# Fitting a nanobody to a thioesterase domain protein

The starting design is a nanobody that sits across a helix and neighbouring loops of a thioesterase domain-containing protein from Sphingomonadales. All structures and outcomes here are computed, and none is confirmed by experiment.

Target: MSEFPMALASGTFRLDAALDDRTRLSCRSEPRSGSEAHPIFAFVAALRGAGTSIETLCSLCGCSIADGPVLASCDIQYLAPMPVEQTYRVDARIAERIEKPSRRFGQAVHAFVEFSIGRGEDECARVRLHIIMPRSADHG

Starting nanobody: EVQLVESGGGLVQAGESLRLSCAASGSTSGIINTGWYRQPPGKQREGVAAINDKGNTAYAESVKGRFAISKANAKNTVYLQMNSLRPEDTAVYYCKVSQGRNDYWGQGTQVTVSS

Predicted complex (target, then binder):
């Protein structure tokens, strides 16, 4: 616990109306009636807008992406609207890193990664990912 | 096995700078992560900064903007540049590397910042 949290590189995510339109069509969601993007874009901004790749997250936790990290859960807190035609700041941190036994992997690292998606001075969403990273995985 | 030697610690005044070194030797290929950790007096060890094999970095919020981690691959050495030091940065500083499933720690170097 005290070894973390650690801040990761910040990034940005551009949310165009066209991207929102295509996403709504693919998900069979209603067309947008105003300026607010589909709620999925909190999750999309976290993953695509972070300044840090999944490979980088694994290595900063002492694990290899080749060992097959898995997403165990995703929790999203919506704080303010996310309109289209905006660029969002994405800040990320590794909030916790816990190494513990795993029936499947022998040993695994549980990483909790937190993202803050904001616009100007407004924080629009918080995303918390629970990622499980094998430590001793055999790929053979 | 990987052996780590930290150096560069010492006594300095608040506002001054120090540069810590972590020299790795032995079977050093395949190191994926090097980190600096510190243990302040009477407190638990805490993370300070980390750098991966591609040069990506992470920092504790308390040191972001003041400390910089870097590496010299040809020397198998990772550095921690510590600027604008404060008395609360006083701690034993440890280097850790991750190589496959193994973690290796250095013995630590004392940093003392007087007001």
């Amino acid at each position: 616990m005290s070894e973390f949290p650690m801040a990761l590189a910040s990034g940005t995510f551009r949310l165009d109306a066209a991207l929102d339109d295509r996403t709504r069509l693919s998900c069979r969601s209603e067309p947008r009636s105003g300026s607010e993007a589909h709620p999925i874009f909190a999750f999309v901004a976290a993953l695509r807008g972070a300044g840090t790749s999944i490979e980088t997250l694994c290595s900063l936790c002492g694990c290899s992406i080749a060992d097959g990290p898995v997403l165990a859960s995703c929790d999203i807190q919506y704080l303010a609207p996310m309109p289209v035609e905006q660029t969002y700041r994405v800040d990320a941190r590794i909030a916790e890193r816990i190494e513990k036994p795993s029936r499947r992997f022998g040993q695994a690292v549980h990483a909790f990664v937190e993202f803050s998606i904001g616009r100007g001075e407004d924080e629009c969403a918080r995303v918390r990912l629970h990622i499980i990273m094998p430590r001793s995985a055999d790929h053979g | 096995e990987v052996q780590l030697v930290e150096s560069g610690g010492g006594l300095v005044q608040a506002g001054e700078s120090l540069r810590l070194s972590c020299a790795a030797s032995g079977s050093t290929s395949g190191i994926i992560n090097t980190g600096w950790y510190r243990q302040p007096p009477g407190k638990q060890r805490e993370g300070v900064a980390a750098i991966n094999d591609k040069g990506n970095t992470a920092y504790a919020e308390s040191v972001k903007g003041r400390f910089a981690i870097s590496k010299a691959n040809a020397k198998n050495t990772v550095y921690l540049q510590m600027n604008s030091l404060r008395p609360e940065d006083t701690a034993v500083y440890y280097c850790k590397v991750s190589q496959g499933r193994n973690d290796y720690w250095g013995q630590g170097t004392q940093v003392t910042v007087s007001s």

Numbering is sequential along each chain, not by an antibody scheme, and residues belong to the binder unless marked as the target's.

CDR2 meets the helix, where N52 and N56 hydrogen-bond to target S59 and T56, and K54 pairs with target E55. CDR1 covers the helix's end. Y37, R45, A58 and Y59 line the target's N-terminal segment, while CDR3 reaches target R135.

## 1. I32M/Y59L/R101L

I32 rests on target G62 and C63, Y59 shares a backbone hydrogen bond with target A7, and R101 lies against target R135. Predicted affinity declines sharply. The mutant has no reliable pose, so contacts cannot explain the loss.

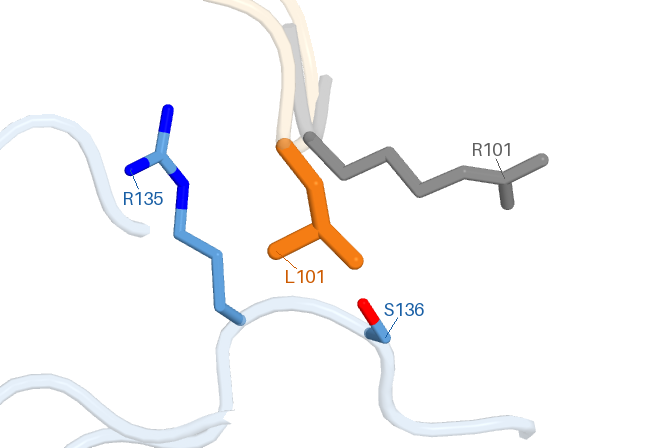
R101L is overlaid on the earlier pose near target R135 and S136, with the old side chain gray, the new one orange and target residues blue. The close-ups each come from a single predicted structure, whose polar contacts are dashed; the description keeps to bonds found in a majority of the models.

## 2. N52M/A58F

N52 hydrogen-bonds to target S59, and A58 contacts target M6. The pair appears highly detrimental to predicted binding. Docking becomes uncertain, perhaps because the larger side chains crowd CDR2.

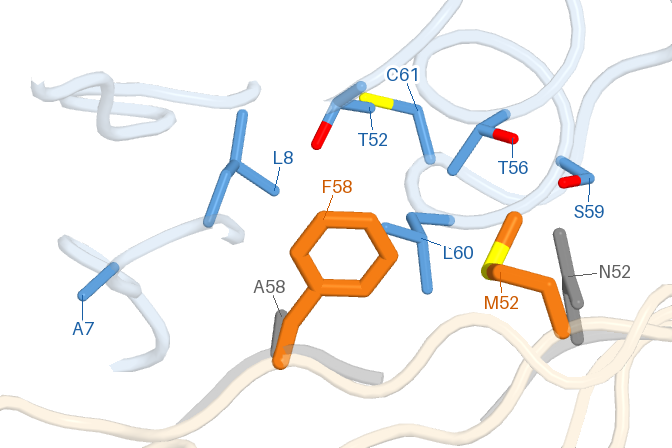
A58F and N52M are overlaid on the earlier pose near target A7, L8, T56 and S59.

## 3. N56G

In CDR2, N56 packs against and hydrogen-bonds to target T56. Relative to the start, glycine makes the predicted interaction stronger and is carried forward. G56 only grazes target T56 and L60, but N52 now packs against that threonine. Removing a side chain may let the loop settle closer to the helix.

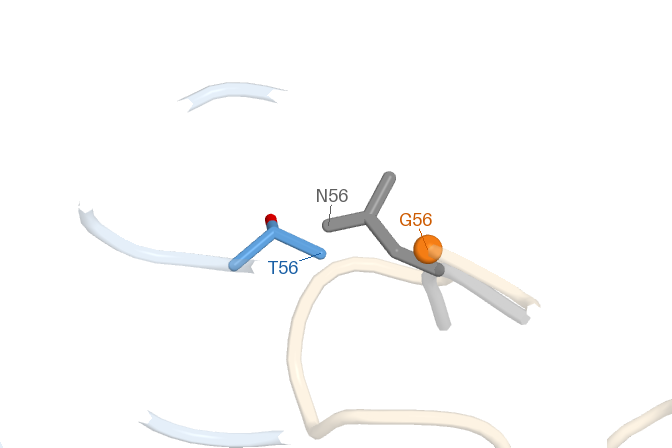
N56G is shown beside target T56.

## 4. N52D/K54E/G56D

N52 hydrogen-bonds to target T56 and S59, while K54 and G56 skim the helix. Computed affinity falls steeply, and no dependable pose emerges. The clustered carboxylates may repel one another and target E55.

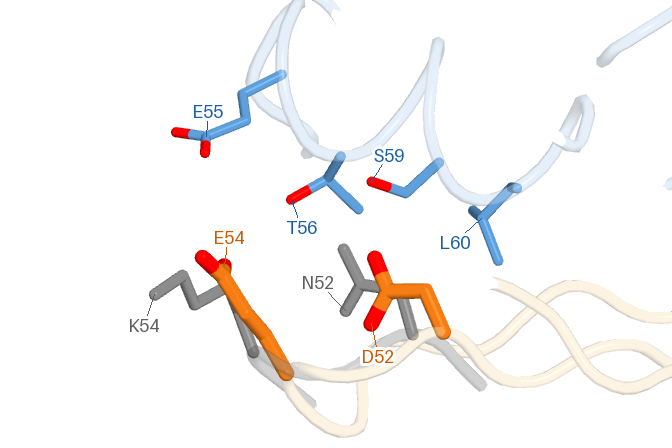
N52D and K54E are shown with target E55, T56, S59 and L60.

## 5. I32A/Y59N

I32 covers target S59, G62 and C63, and the Y59 backbone bonds to target A7. These substitutions appear very damaging to modelled binding. Placement is unresolved, though alanine plausibly offers too little surface at the helix's end.

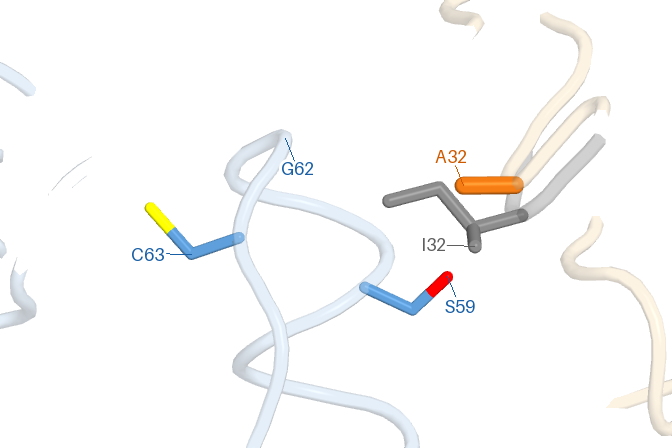
I32A is shown with target S59, G62 and C63.

## 6. N33V/Y59D/R101S

N33 and Y59 bond to the backbones of target S59 and A7, respectively, and R101 contacts target S136. Against the best design so far, the predicted interaction is much weaker. Without a trustworthy pose, the cause stays open.

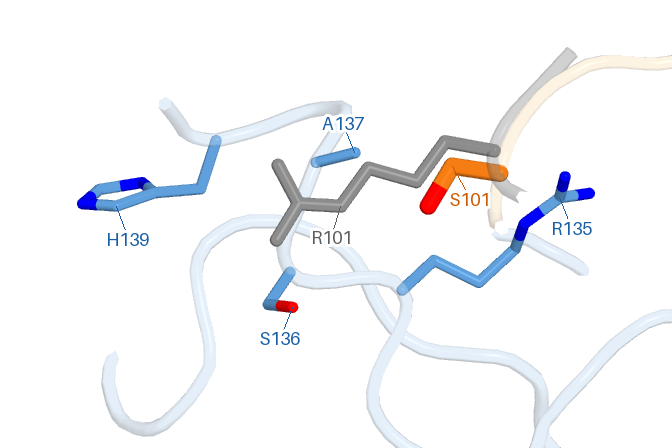
R101S is shown near target R135, S136 and A137.

## 7. T57V/A58S/N102T

T57 brushes target A7 to A9 and L60, A58 contacts target M6, and N102 in CDR3 has no steady partner. Predicted affinity drops greatly. The complex is too uncertain to reveal which substitution matters.

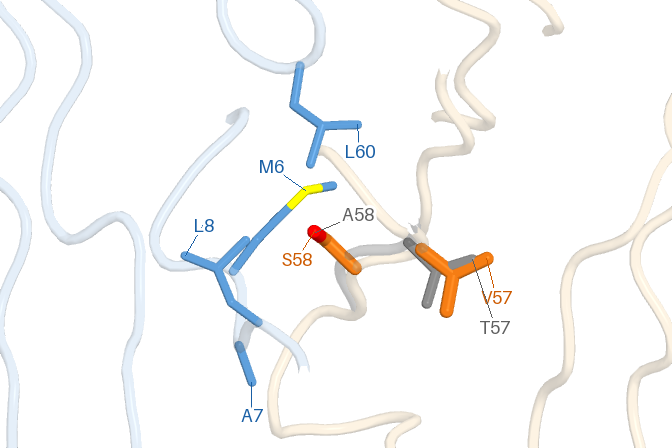
A58S and T57V are overlaid on the earlier pose near target M6, A7, L8 and L60.

## 8. G56Y/R101Y/N102D

G56 skims the helix, R101 touches target S136, and N102 lacks a lasting contact. The combination appears strongly detrimental to computed binding. No clear pose results, but tyrosine at position 56 might obstruct the approach that glycine allows.

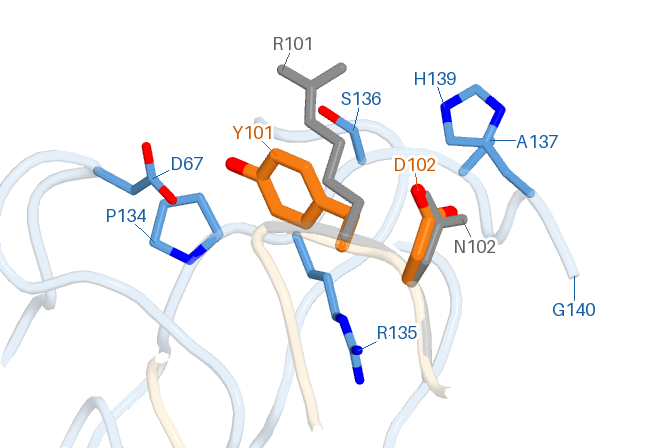
R101Y and N102D are overlaid on the earlier pose near target D67, R135 and S136.

## 9. T57Q/D103Y

T57 lightly touches the target's N-terminal segment, and D103 forms a salt bridge with target R135. The modelled interaction becomes far weaker, with no settled docking. Tyrosine cannot keep the charge pair, although the longer glutamine could equally be responsible.

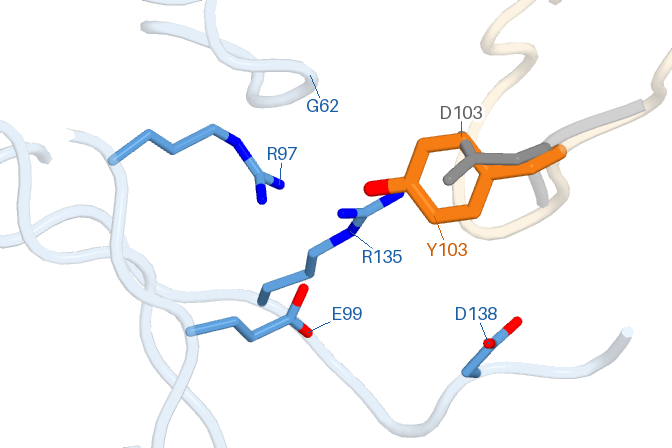
D103Y is overlaid on the earlier pose near target R97, E99 and R135.

## 10. I32L/G56E/N102I

I32 lies on target S59, G62 and C63, G56 grazes the helix, and N102 has no regular partner. Predicted affinity declines.

L32 retains target G62 and C63, I102 brushes target R135, and N33 gains a bond to the backbone of target L60. E56 packs against and hydrogen-bonds to target T56, while N52 loses both interactions with it. As in mutant 3, a side chain at position 56 seems to compete with position 52, so a new hydrogen bond need not be a net gain.

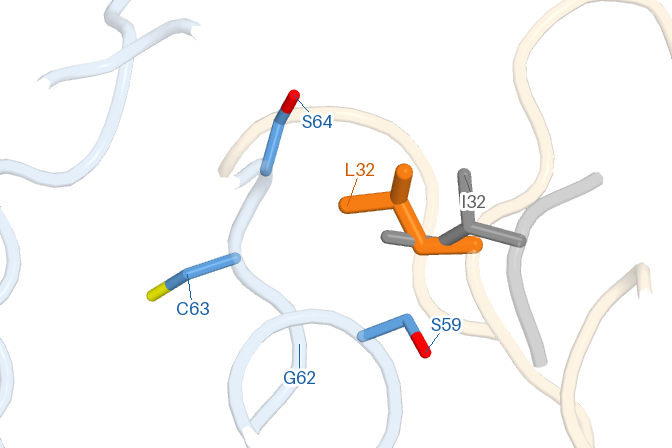
I32L is shown with target S59, G62 and C63.

## 11. N33V/N52D/T57A

N33 bonds to the backbone of target S59, N52 bonds to target T56 and S59, and T57 skims target A7 to A9 and L60. The trio appears beneficial to predicted binding and is carried forward.

V33 now contacts target L60, a plausible hydrophobic gain. D52 bonds to target T56 and packs along the helix, while A57 stays peripheral. K54 gains packing with target E55, and I32 leaves target C63. No substitution earns sole credit, and both N33V and N52D occurred earlier in losing combinations.

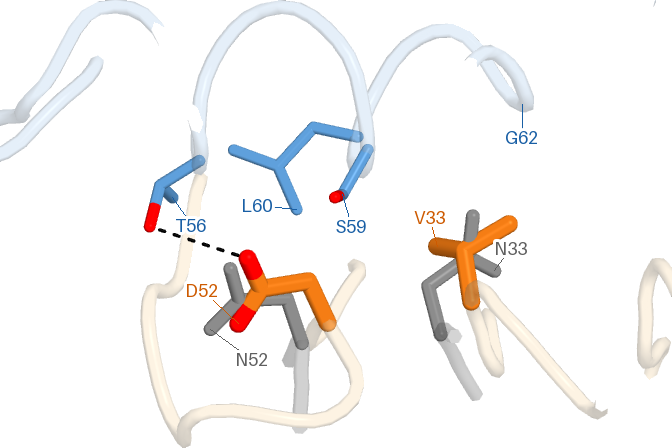
N52D and N33V are shown with target T56, S59, L60 and G62.

## 12. A50M/D52S

A50 in CDR2 scarcely reaches target M6 and L60, and D52 bonds to target T56. Relative to the best design so far, the predicted interaction is stronger, and both substitutions are kept.

M50 packs against target F4, M6 and L60, so its flexible, nonpolar chain probably fills a gap between the N-terminal segment and the helix. S52 rests on target S59 and L60, and D53 gains a hydrogen bond to target S59. The pair prevails even though R101 loses a backbone bond to target S136 and D103 its salt bridge to target R135.

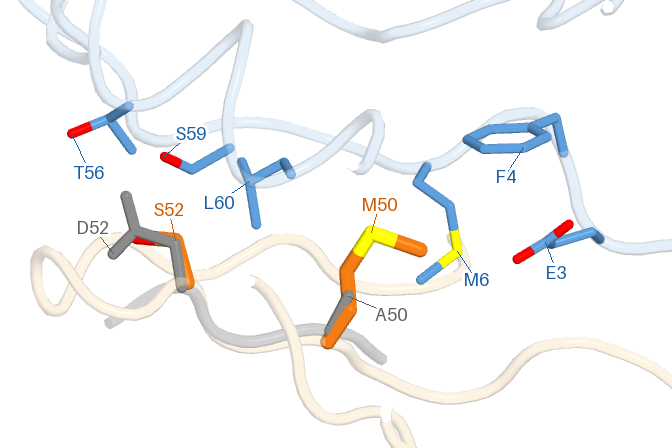
D52S and A50M are shown with target F4, M6, T56, S59 and L60.

## 13. V33L/M50S/A58Q

V33, M50 and A58 together cover target F4, M6 and L60. Computed affinity declines steeply, and no credible pose remains. Polar serine and glutamine probably suit this hydrophobic patch poorly.

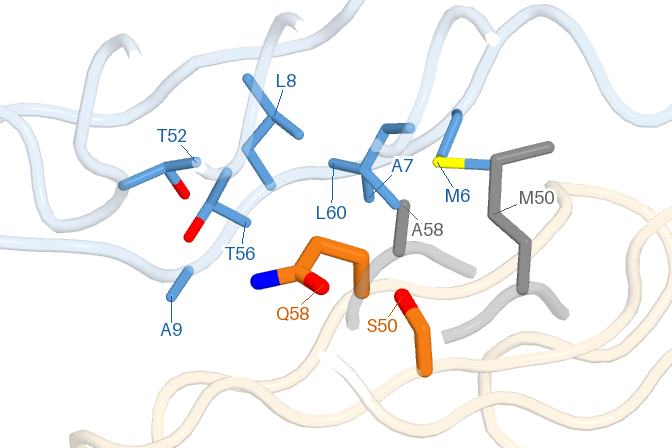
A58Q and M50S are shown near target M6, A7, L8 and L60.

## 14. D53N/K54Y/A58I

D53 bonds to target S59, K54 forms a salt bridge with target E55, and A58 touches target M6. The set appears severely detrimental to predicted binding. Docking is indeterminate, but the lost charge pair or crowding at position 58 could contribute.

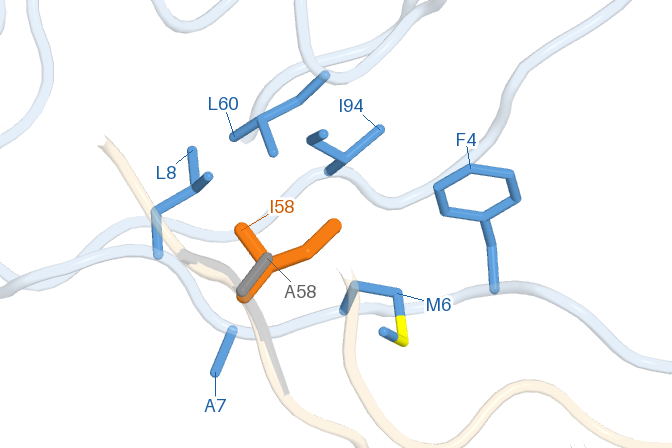
A58I is overlaid on the earlier pose near target F4, M6, L8 and L60.

## 15. M50A/S52D/A57T

M50 spans the hydrophobic patch, S52 lies on target S59 and L60, and A57 grazes target A7 to A9. Restoring the earlier residues makes the modelled interaction far weaker.

The binder shifts. A50 hardly reaches target L60, D52 bonds to target T56, and T57 makes a backbone bond with target A9. A58 gains target L8 and R101 pairs with target D67, but I32, V33 and Y37 lose interactions with target G62, L60 and E3, respectively. The new contacts apparently cannot replace the lost packing. This mutant differs from mutant 11 only at position 57, hinting that alanine there helps.

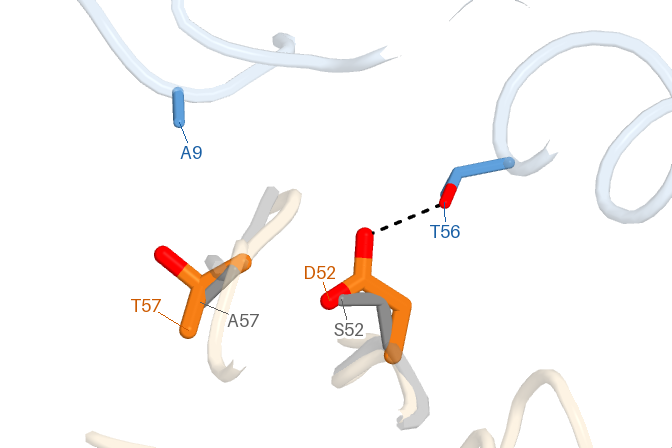
S52D and A57T are shown near target A9 and T56, with the old binder overlaid on the new pose.

## 16. V33P/M50T/Y59L

V33 and M50 share target L60, and the Y59 backbone bonds to target A7. Predicted affinity falls sharply, leaving no reliable placement. Threonine may be too short for the patch, and proline may distort CDR1.

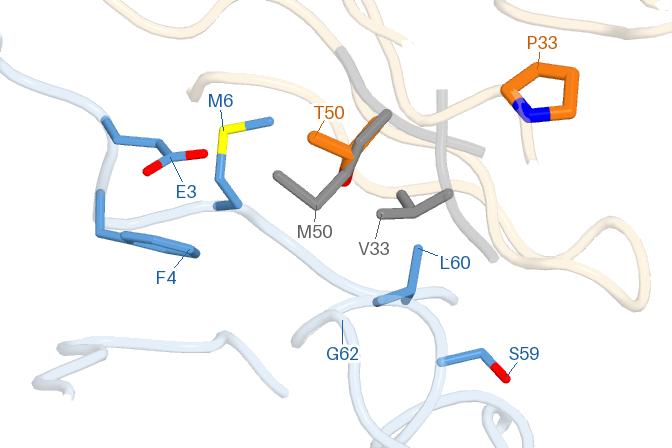
M50T and V33P are overlaid on the earlier pose near target F4, M6, S59 and L60.

## 17. V33E/G56Y

V33 contacts target L60, and G56 skims target T56 and L60. The pair appears highly detrimental to computed binding. The pose is uncertain, but charge beside a leucine and bulk against the helix are both plausible costs.

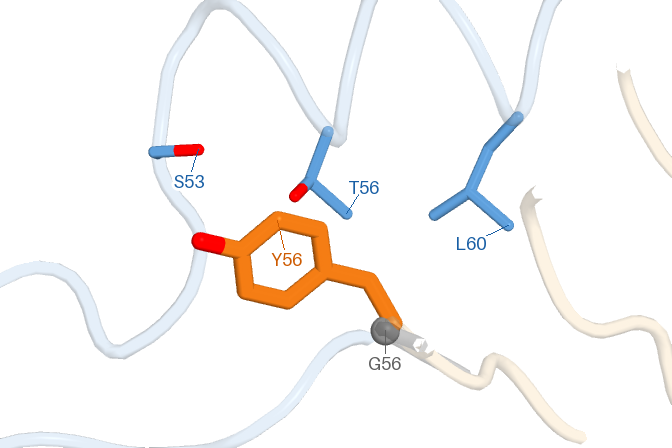
G56Y is overlaid on the earlier pose near target S53, T56 and L60.

## 18. I32S/V33W/Y59E

I32 rests on target S59 and G62, V33 meets target L60, and Y59 bonds to target A7. Compared with the best design so far, the predicted interaction is much weaker. No convincing complex forms, possibly because serine gives up packing while tryptophan overfills the adjacent space.

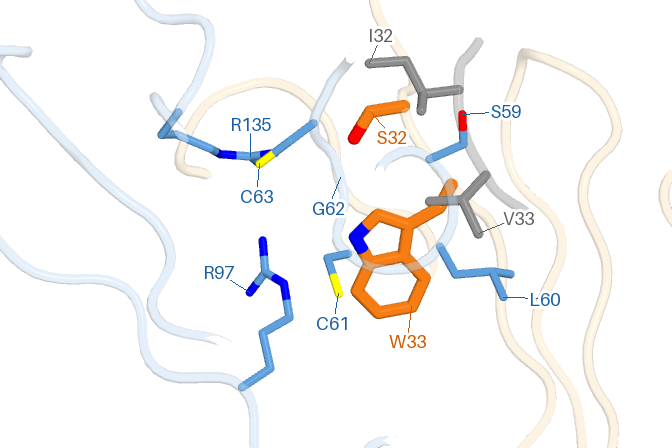
V33W and I32S are shown near target S59, L60, G62 and C63.

## What the target asks of a binder

The best design overall is mutant 12, carrying N33V/A50M/N52S/N56G/T57A. It is predicted to bind far better than the start, with a confidently modelled interface.

Final nanobody: EVQLVESGGGLVQAGESLRLSCAASGSTSGIIVTGWYRQPPGKQREGVAMISDKGGAAYAESVKGRFAISKANAKNTVYLQMNSLRPEDTAVYYCKVSQGRNDYWGQGTQVTVSS

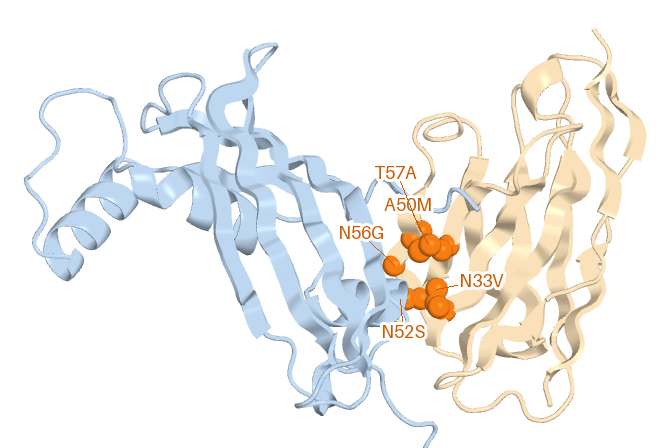
The final complex shows the target in pale blue and the binder in pale orange, with side chains that differ from the start as orange spheres.

The predictions favor nonpolar cover for target F4, M6 and L60, supplied by a long methionine at position 50, a compact valine at 33 and a small alanine at 58. I32 covers the helix's end. Elsewhere in CDR2 they favor small residues: S52, A57 and G56, the only substitution tested alone.

Polar contacts surround this centre. D53 bonds to target S59, K54 pairs with target E55, and Y37 and K96 engage target E3. Backbone hydrogen bonds join R45 and G47 to target S2, Y59 to target A7, and G100 to target R135.

The predictions disfavor bulk at position 56, clustered acids near target E55, short side chains at 50, and large or charged ones at 33. Every mutant replacing I32, A58, Y59 or R101 also fares worse, although always alongside other substitutions, so these are positions to change with caution.